# Reviewing a minibinder for a hydrogenase maturation protease

The target, a hydrogenase maturation protease from a Chloroflexaceae bacterium, or possibly one domain of it: MKLFIAPLVIGVGNALRGDDSAGLLVAQRLQARLPTLHIETASGEGVTLMELWAGAALVWVIDAVSSGAAVGTIHRLDVGTQRIPARFFHYSTHAFGVAEAIEMARVLGNLPPTMIVYGIEGRAYTMGAALSPEVAQAIDQVVVQIEAEITALNAAALTHGIDPA

The starting design, a minibinder of 69 residues: DDDDDDADAANGNYSRKQLRRLLSKEKVRDIELIEEYIKSDMSEEEKEKQIKKSTRKIIAIIKLLPLLQ

The two are predicted to dock like this:
Amino acid sequence: MKLFIAPLVIGVGNALRGDDSAGLLVAQRLQARLPTLHIETASGEGVTLMELWAGAALVWVIDAVSSGAAVGTIHRLDVGTQRIPARFFHYSTHAFGVAEAIEMARVLGNLPPTMIVYGIEGRAYTMGAALSPEVAQAIDQVVVQIEAEITALNAAALTHGIDPA
Amino acid sequence: DDDDDDADAANGNYSRKQLRRLLSKEKVRDIELIEEYIKSDMSEEEKEKQIKKSTRKIIAIIKLLPLLQ
């Protein structure tokens, strides 16, 4: 598929910590399905995230969450209309993480116009933990969903590029 | 006011004051990381890479903090 839009996908996580790899695995699988897709990976440190998405119009962020929902639950938030509570994302060693970066960008008026956050509810985050089966299933679902969203927006951009200003 | 800031952050309503406090903590953490990298078993090449990354973040934070006045 040729992209007429400029999507940016940021996979957040730590590959060595079980379910905390969820965002990284979504990004990896999306890259395999859409080789020309602009993909970045990040630890979840908020200043670096703001630098990664600076100037982007269309952004997806994927991370593990620990909100009390069932393991493998997929949370989809459009941050243009929704706020993300502190500690929604899996415990971070950073004082300024994903939620804080989004709110900082909002306060400064430079949040990407379209930003979708996918949170995947995880179970096990210890060093060397295996990926939970429920999280593996959720990863597959999120990959399909993001690809479908990019495809639909790409098709809409082509159609609306014909419409008069 | 700090207790109010924590309740607001839990609901996703960060104040400018809360964001400044969090950025200042992150700056301090990055300064501490540079010391840890210097003392670590990493190769000198990897140390230089990590120190450069942390330094860039500190500079970015210094530029961001005045915008939250």

The site on the target combined a hydrophobic patch (V47, F96, M104, V107 and L108) with several glutamates (E45, E51, E100 and E103) and the loop stretches R83 to A86 and H94 to F96. The binder met it mainly with its second and third helices, while its first helix and the following loop reached the region around target A86. All structures and effects on binding described here are computational predictions, and none was measured.

Each round was built on the current lead, the best design up to that point, and compared with it. Substitutions always refer to the binder.

## Round 1: L22G

L22G was predicted to diminish binding sharply. Binder L22, in helix 2, had only grazed target A95, F96 and E100, yet the glycine variant had no reliable bound pose. Glycine removes the side chain and makes a helix more flexible, so the cost may have come from a less stable helix as well as from lost contact.

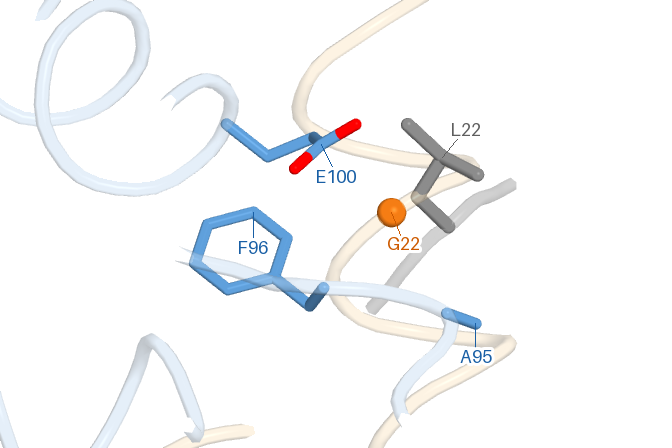
L22G overlaid on the earlier design's pose near target A95, F96 and E100, with the old side chain in gray, the new residue in orange and target residues in blue. Each close-up shows one of several predicted models, with close polar atoms joined by dashes; only those that persist from model to model count as bonds in the text.

## Round 2: L23Y

With L23Y, computed binding went down steeply. Binder L23, in helix 2, had rested against target F96 and M104, and the variant could not be placed with confidence. Tyrosine is larger than leucine and carries a hydroxyl group, which probably made it a poor fit between these nonpolar side chains.

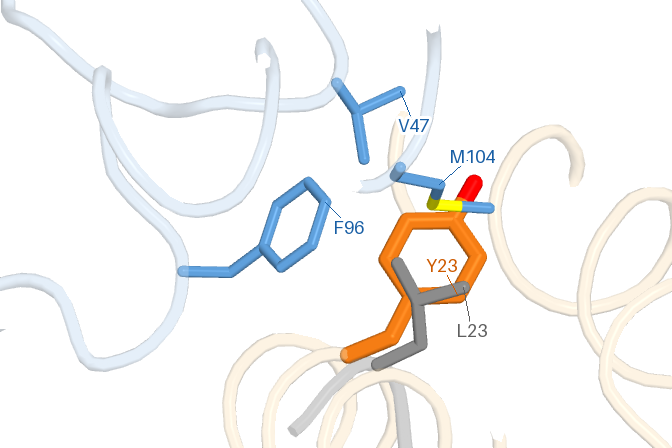
L23Y beside target V47, F96 and M104.

## Round 3: R29Q

R29Q left predicted affinity about the same. The arginine in helix 2 had no lasting contact with the target, and glutamine just brushed target T93, H94 and A95. Binder E26 gained packing against target H94 and a hydrogen bond to the backbone of F96, but these brought no clear benefit, and the substitution was not kept.

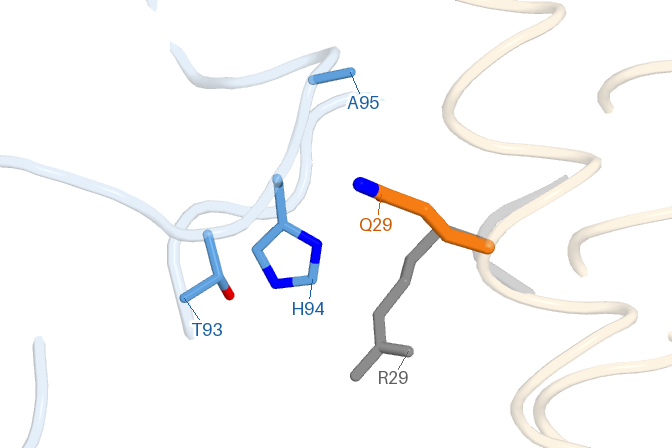
R29Q with target T93, H94 and A95.

## Round 4: A10R

A10R was expected to have little effect on affinity. Both alanine and arginine at this position in helix 1 made only glancing contact with target P85 and A86. The long, charged side chain apparently found no partner, and the starting design remained the current lead.

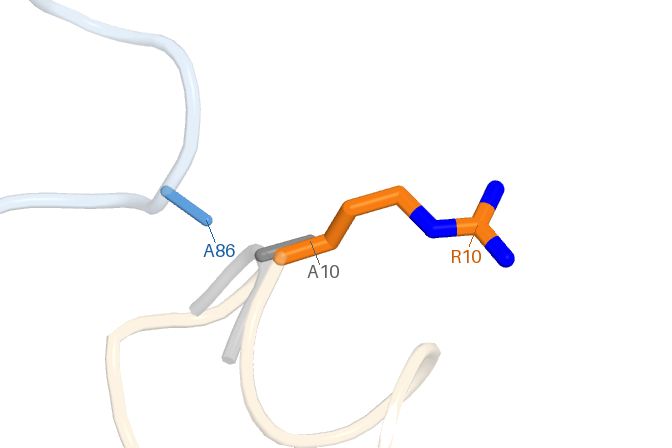
A10R next to target A86.

## Round 5: K57A

Predicted affinity decreased greatly with K57A. Binder K57, in helix 3, had lain against target E45 and formed a salt bridge with it. Alanine can supply neither the reach nor the charge, and no dependable pose emerged. The lysine may also have offset the repulsion between target E45 and the nearby binder E26.

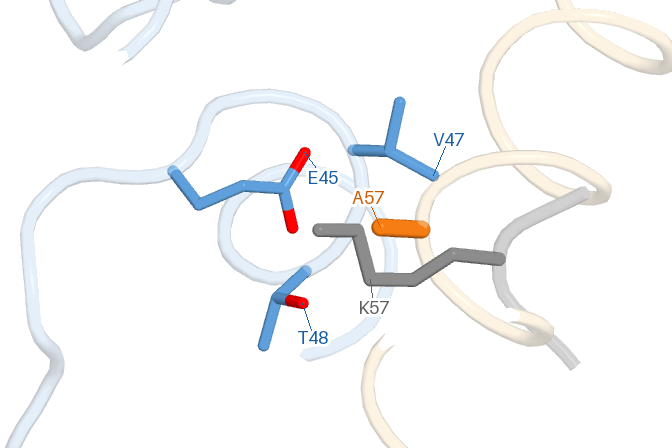
K57A overlaid on the earlier design's pose, with target E45, V47 and T48.

## Round 6: I61L

The I61L variant was predicted to bind far more weakly. Binder I61, in helix 3, had packed against target V47, whereas the leucine variant's position on the target was uncertain. The two side chains have the same size and similar hydrophobicity but branch at different carbons, which suggests that this contact depended on shape.

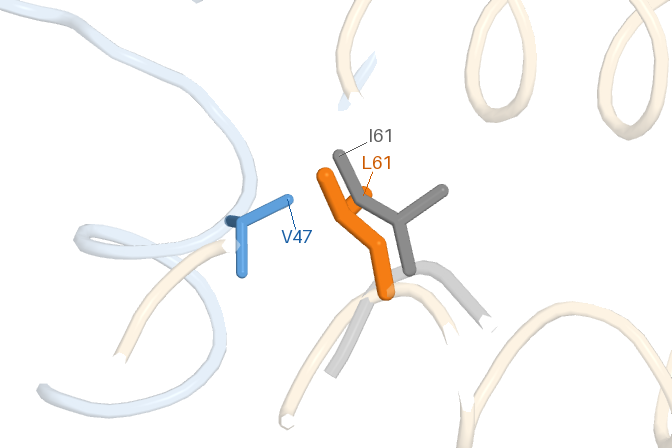
I61L alongside target V47.

## Round 7: L68F

L68F was expected to reduce affinity. Binder L68, near the end of helix 3, had leaned on target M104, and phenylalanine left the complex without a well-defined arrangement. A broad, rigid ring may have been harder to accommodate there than leucine, even though both are hydrophobic.

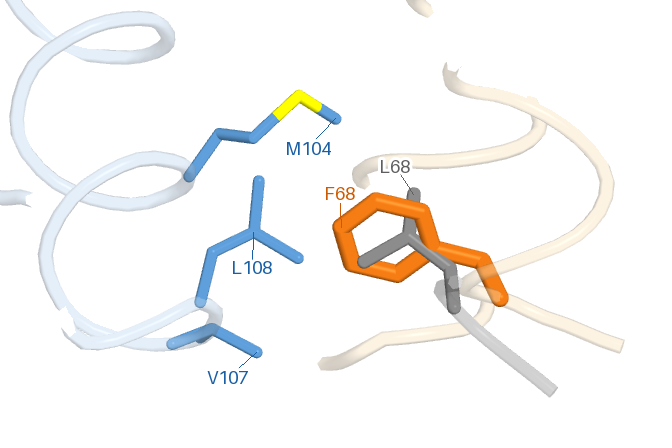
L68F with target M104, V107 and L108.

## Round 8: L64V

Computed binding went down with L64V. Binder L64, a turn earlier in helix 3, had also contacted target M104, and the variant yielded no trustworthy pose. Valine is shorter and less favorable in a helix, so it may have fallen short of the methionine or loosened the local structure.

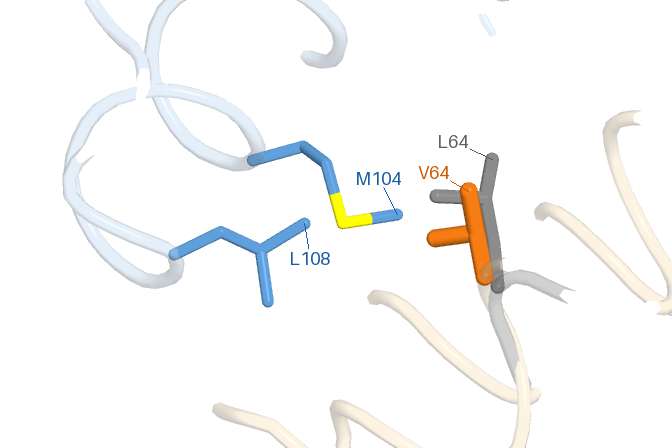
L64V facing target M104 and L108.

## Round 9: K25L

K25L made no appreciable difference to predicted binding. Lysine and leucine at this position in helix 2 each skimmed target A95. The position seemed too peripheral for added hydrophobicity to pay off, and the lysine stayed.

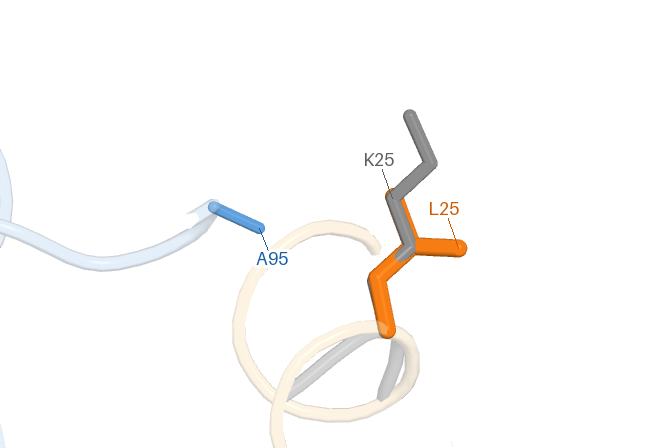
K25L near target A95.

## Round 10: E26D

E26D was predicted to diminish binding. Binder E26, in helix 2, had hydrogen-bonded to target H94 and the backbone of A95 and packed against F96, despite lying close to the like charge of target E45. The aspartate variant could not be positioned reliably. Aspartate keeps the charge but is one carbon shorter, so the reach of glutamate was probably what mattered.

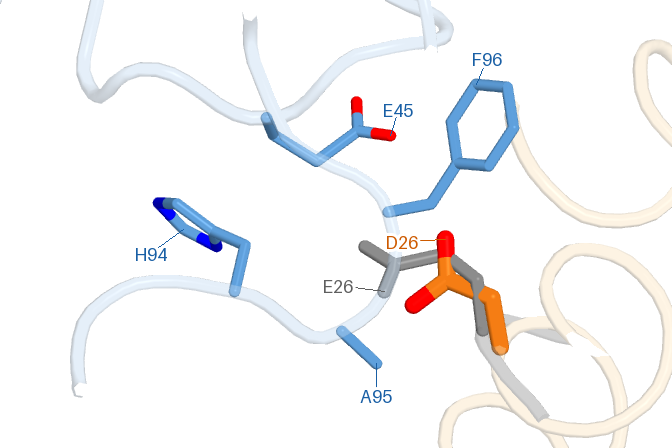
E26D among target E45, H94, A95 and F96.

## Round 11: Q18Y

Q18Y was predicted to boost binding. Glutamine in helix 2 had made no persistent contact, and tyrosine only lightly touched target A86 and E100, but its neighbors shifted. Binder Y14 gave up its packing and hydrogen bond with target E100 and formed hydrogen bonds to the backbone of target I84 and A86. Binder L22 settled against target E100, while binder L19 lost its packing on target V107.

The benefit may therefore have come from this rearrangement more than from the new ring's own contacts. The Q18Y variant became the current lead.

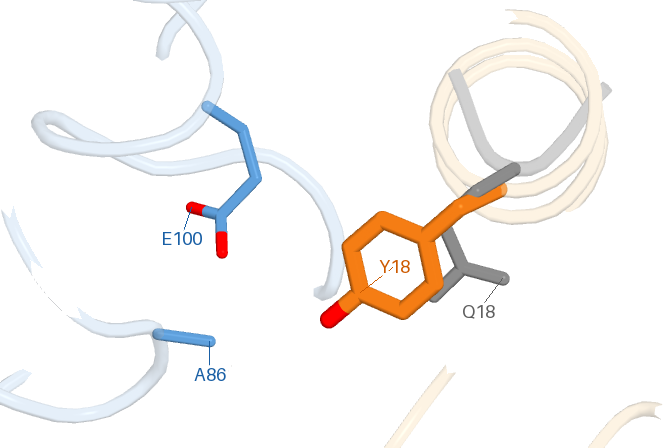
Q18Y with target A86 and E100.

## Round 12: D30F

D30F was expected to reduce affinity considerably. The aspartate in helix 2 had no regular partner on the target, and the phenylalanine variant lacked a credible bound pose. No lost contact at this position accounted for the drop. The current lead still carried Q18Y alone.

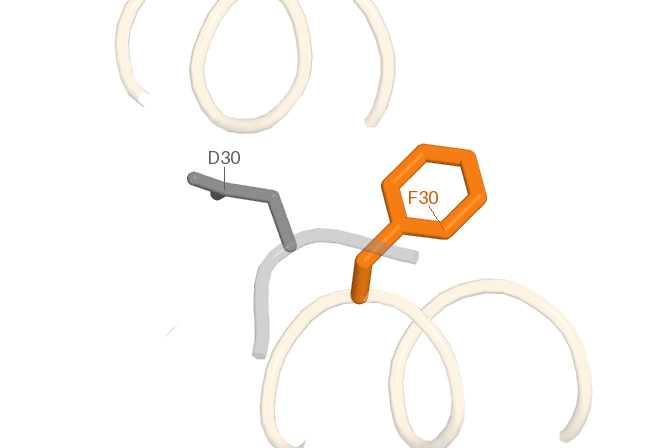
D30F overlaid on the earlier design's pose, with no target residue close enough to be drawn.

## Round 13: L22K

Predicted affinity increased with L22K. In the current lead, binder L22 had packed against target A95 and E100, and lysine preserved both contacts. Binder Y18 now packed against target E100 and hydrogen-bonded to it, and binder E26 gained a hydrogen bond to the backbone of target F96.

Lysine has a long nonpolar stem that can stand in for leucine, and its positive tip plausibly suited the acidic surroundings, although no salt bridge was seen. Unlike the glycine of round 1, it also supports a helix. L22K joined Q18Y in the current lead.

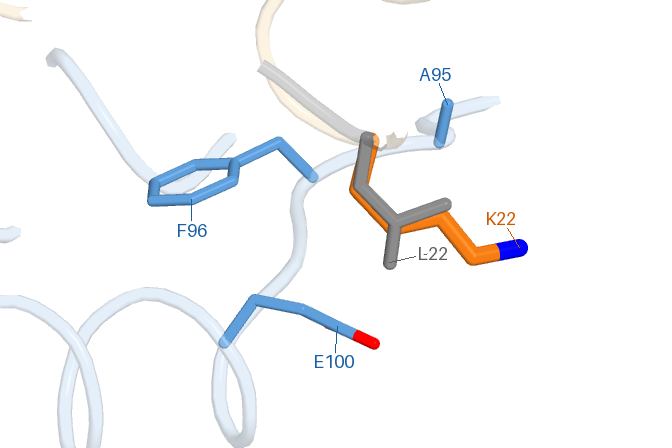
L22K beside target A95, F96 and E100.

## Round 14: D30F+I38E+L67A

The D30F+I38E+L67A variant was predicted to bind more tightly. In helix 2, binder F30 packed against target E45, where aspartate had made no lasting contact, while position 38 stayed clear of the target as either isoleucine or glutamate. In helix 3, binder L67 had packed against target L108, and alanine merely grazed M104, V107 and L108. Binder K57 gained a hydrogen bond to target T48.

No single substitution could be credited. Removing a negative charge near target E45 might have helped, but D30F alone had been strongly unfavorable in round 12. Its effect seemed to depend on context, which now included L22K as well as I38E and L67A. All three new substitutions were carried forward.

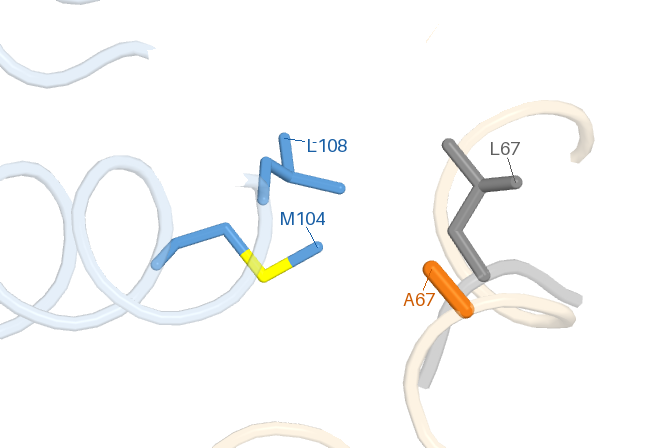
The L67A substitution with target M104 and L108.

## Round 15: R29Q

On this background, R29Q left computed binding essentially unchanged. Glutamine formed a hydrogen bond to the backbone of target A95, where arginine had made no consistent contact. As in round 3, an extra hydrogen bond at this loop brought no clear gain, perhaps because it only replaced one with water. The current lead kept R29.

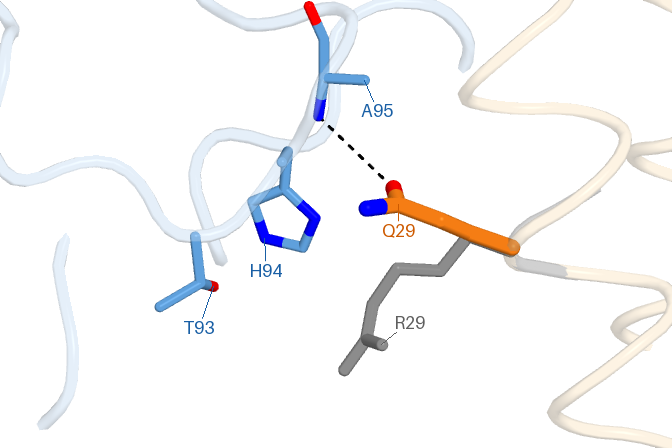
R29Q near target T93, H94 and A95.

## Round 16: A60I

A60I was predicted to diminish binding severely. Binder A60, in helix 3, had sat in light contact with target V47 and E51, and the isoleucine variant gave no convincing pose. That light contact probably reflected a tight space suited to a methyl group, where a branched side chain would push the surfaces apart. The substitution was dropped.

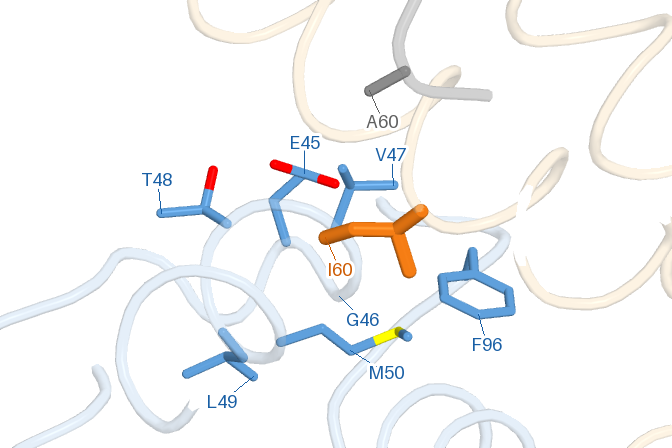
A60I overlaid on the earlier design's pose, with target E45 through M50 and F96.

## The final design

The best design overall came from round 14. It carried Q18Y+L22K+D30F+I38E+L67A, had a confidently modelled interface, and was predicted to bind far more tightly than the starting design.

Its sequence: DDDDDDADAANGNYSRKYLRRKLSKEKVRFIELIEEYEKSDMSEEEKEKQIKKSTRKIIAIIKLLPALQ

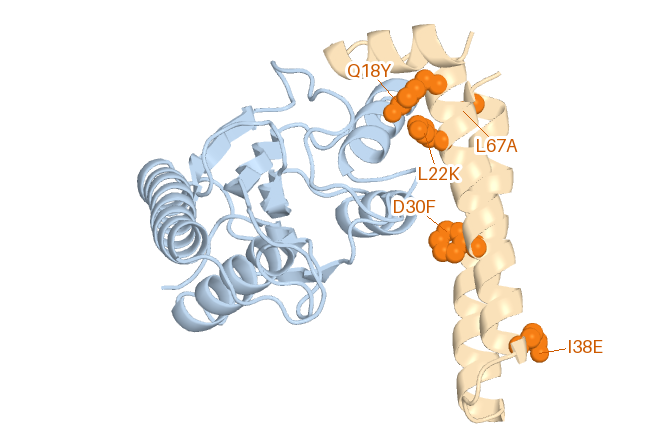
The whole final complex, with the target in pale blue, the binder in pale orange and the side chains that differ from the start as orange spheres.

## What this target wants from a binder

On the hydrophobic patch, the predictions favored closely fitted aliphatic side chains: binder L23 against target F96, binder I61 against target V47, and binder L64 and L68 against target M104. Binder position 60 was better left as alanine than enlarged to isoleucine.

Around that patch, they favored side chains long enough to combine packing with polar contacts. Binder E26 hydrogen-bonded to the backbone of target A95 and F96, and binder Y18 and K22 lay against target E100. Binder K57 ended up hydrogen-bonded to target T48 and in a salt bridge with target E51. Binder A9 and Y14, never varied, held the backbone around target A86. Binder positions 10, 25 and 29 were indifferent to the substitutions tried.

The predictions argued against aromatic rings at binder positions 23 and 68, altered branching at 61, shorter side chains at 26, 57 and 64, and glycine at 22. They supported F30 only together with E38 and A67 in a design already carrying Y18 and K22, so those residues are best kept as a set.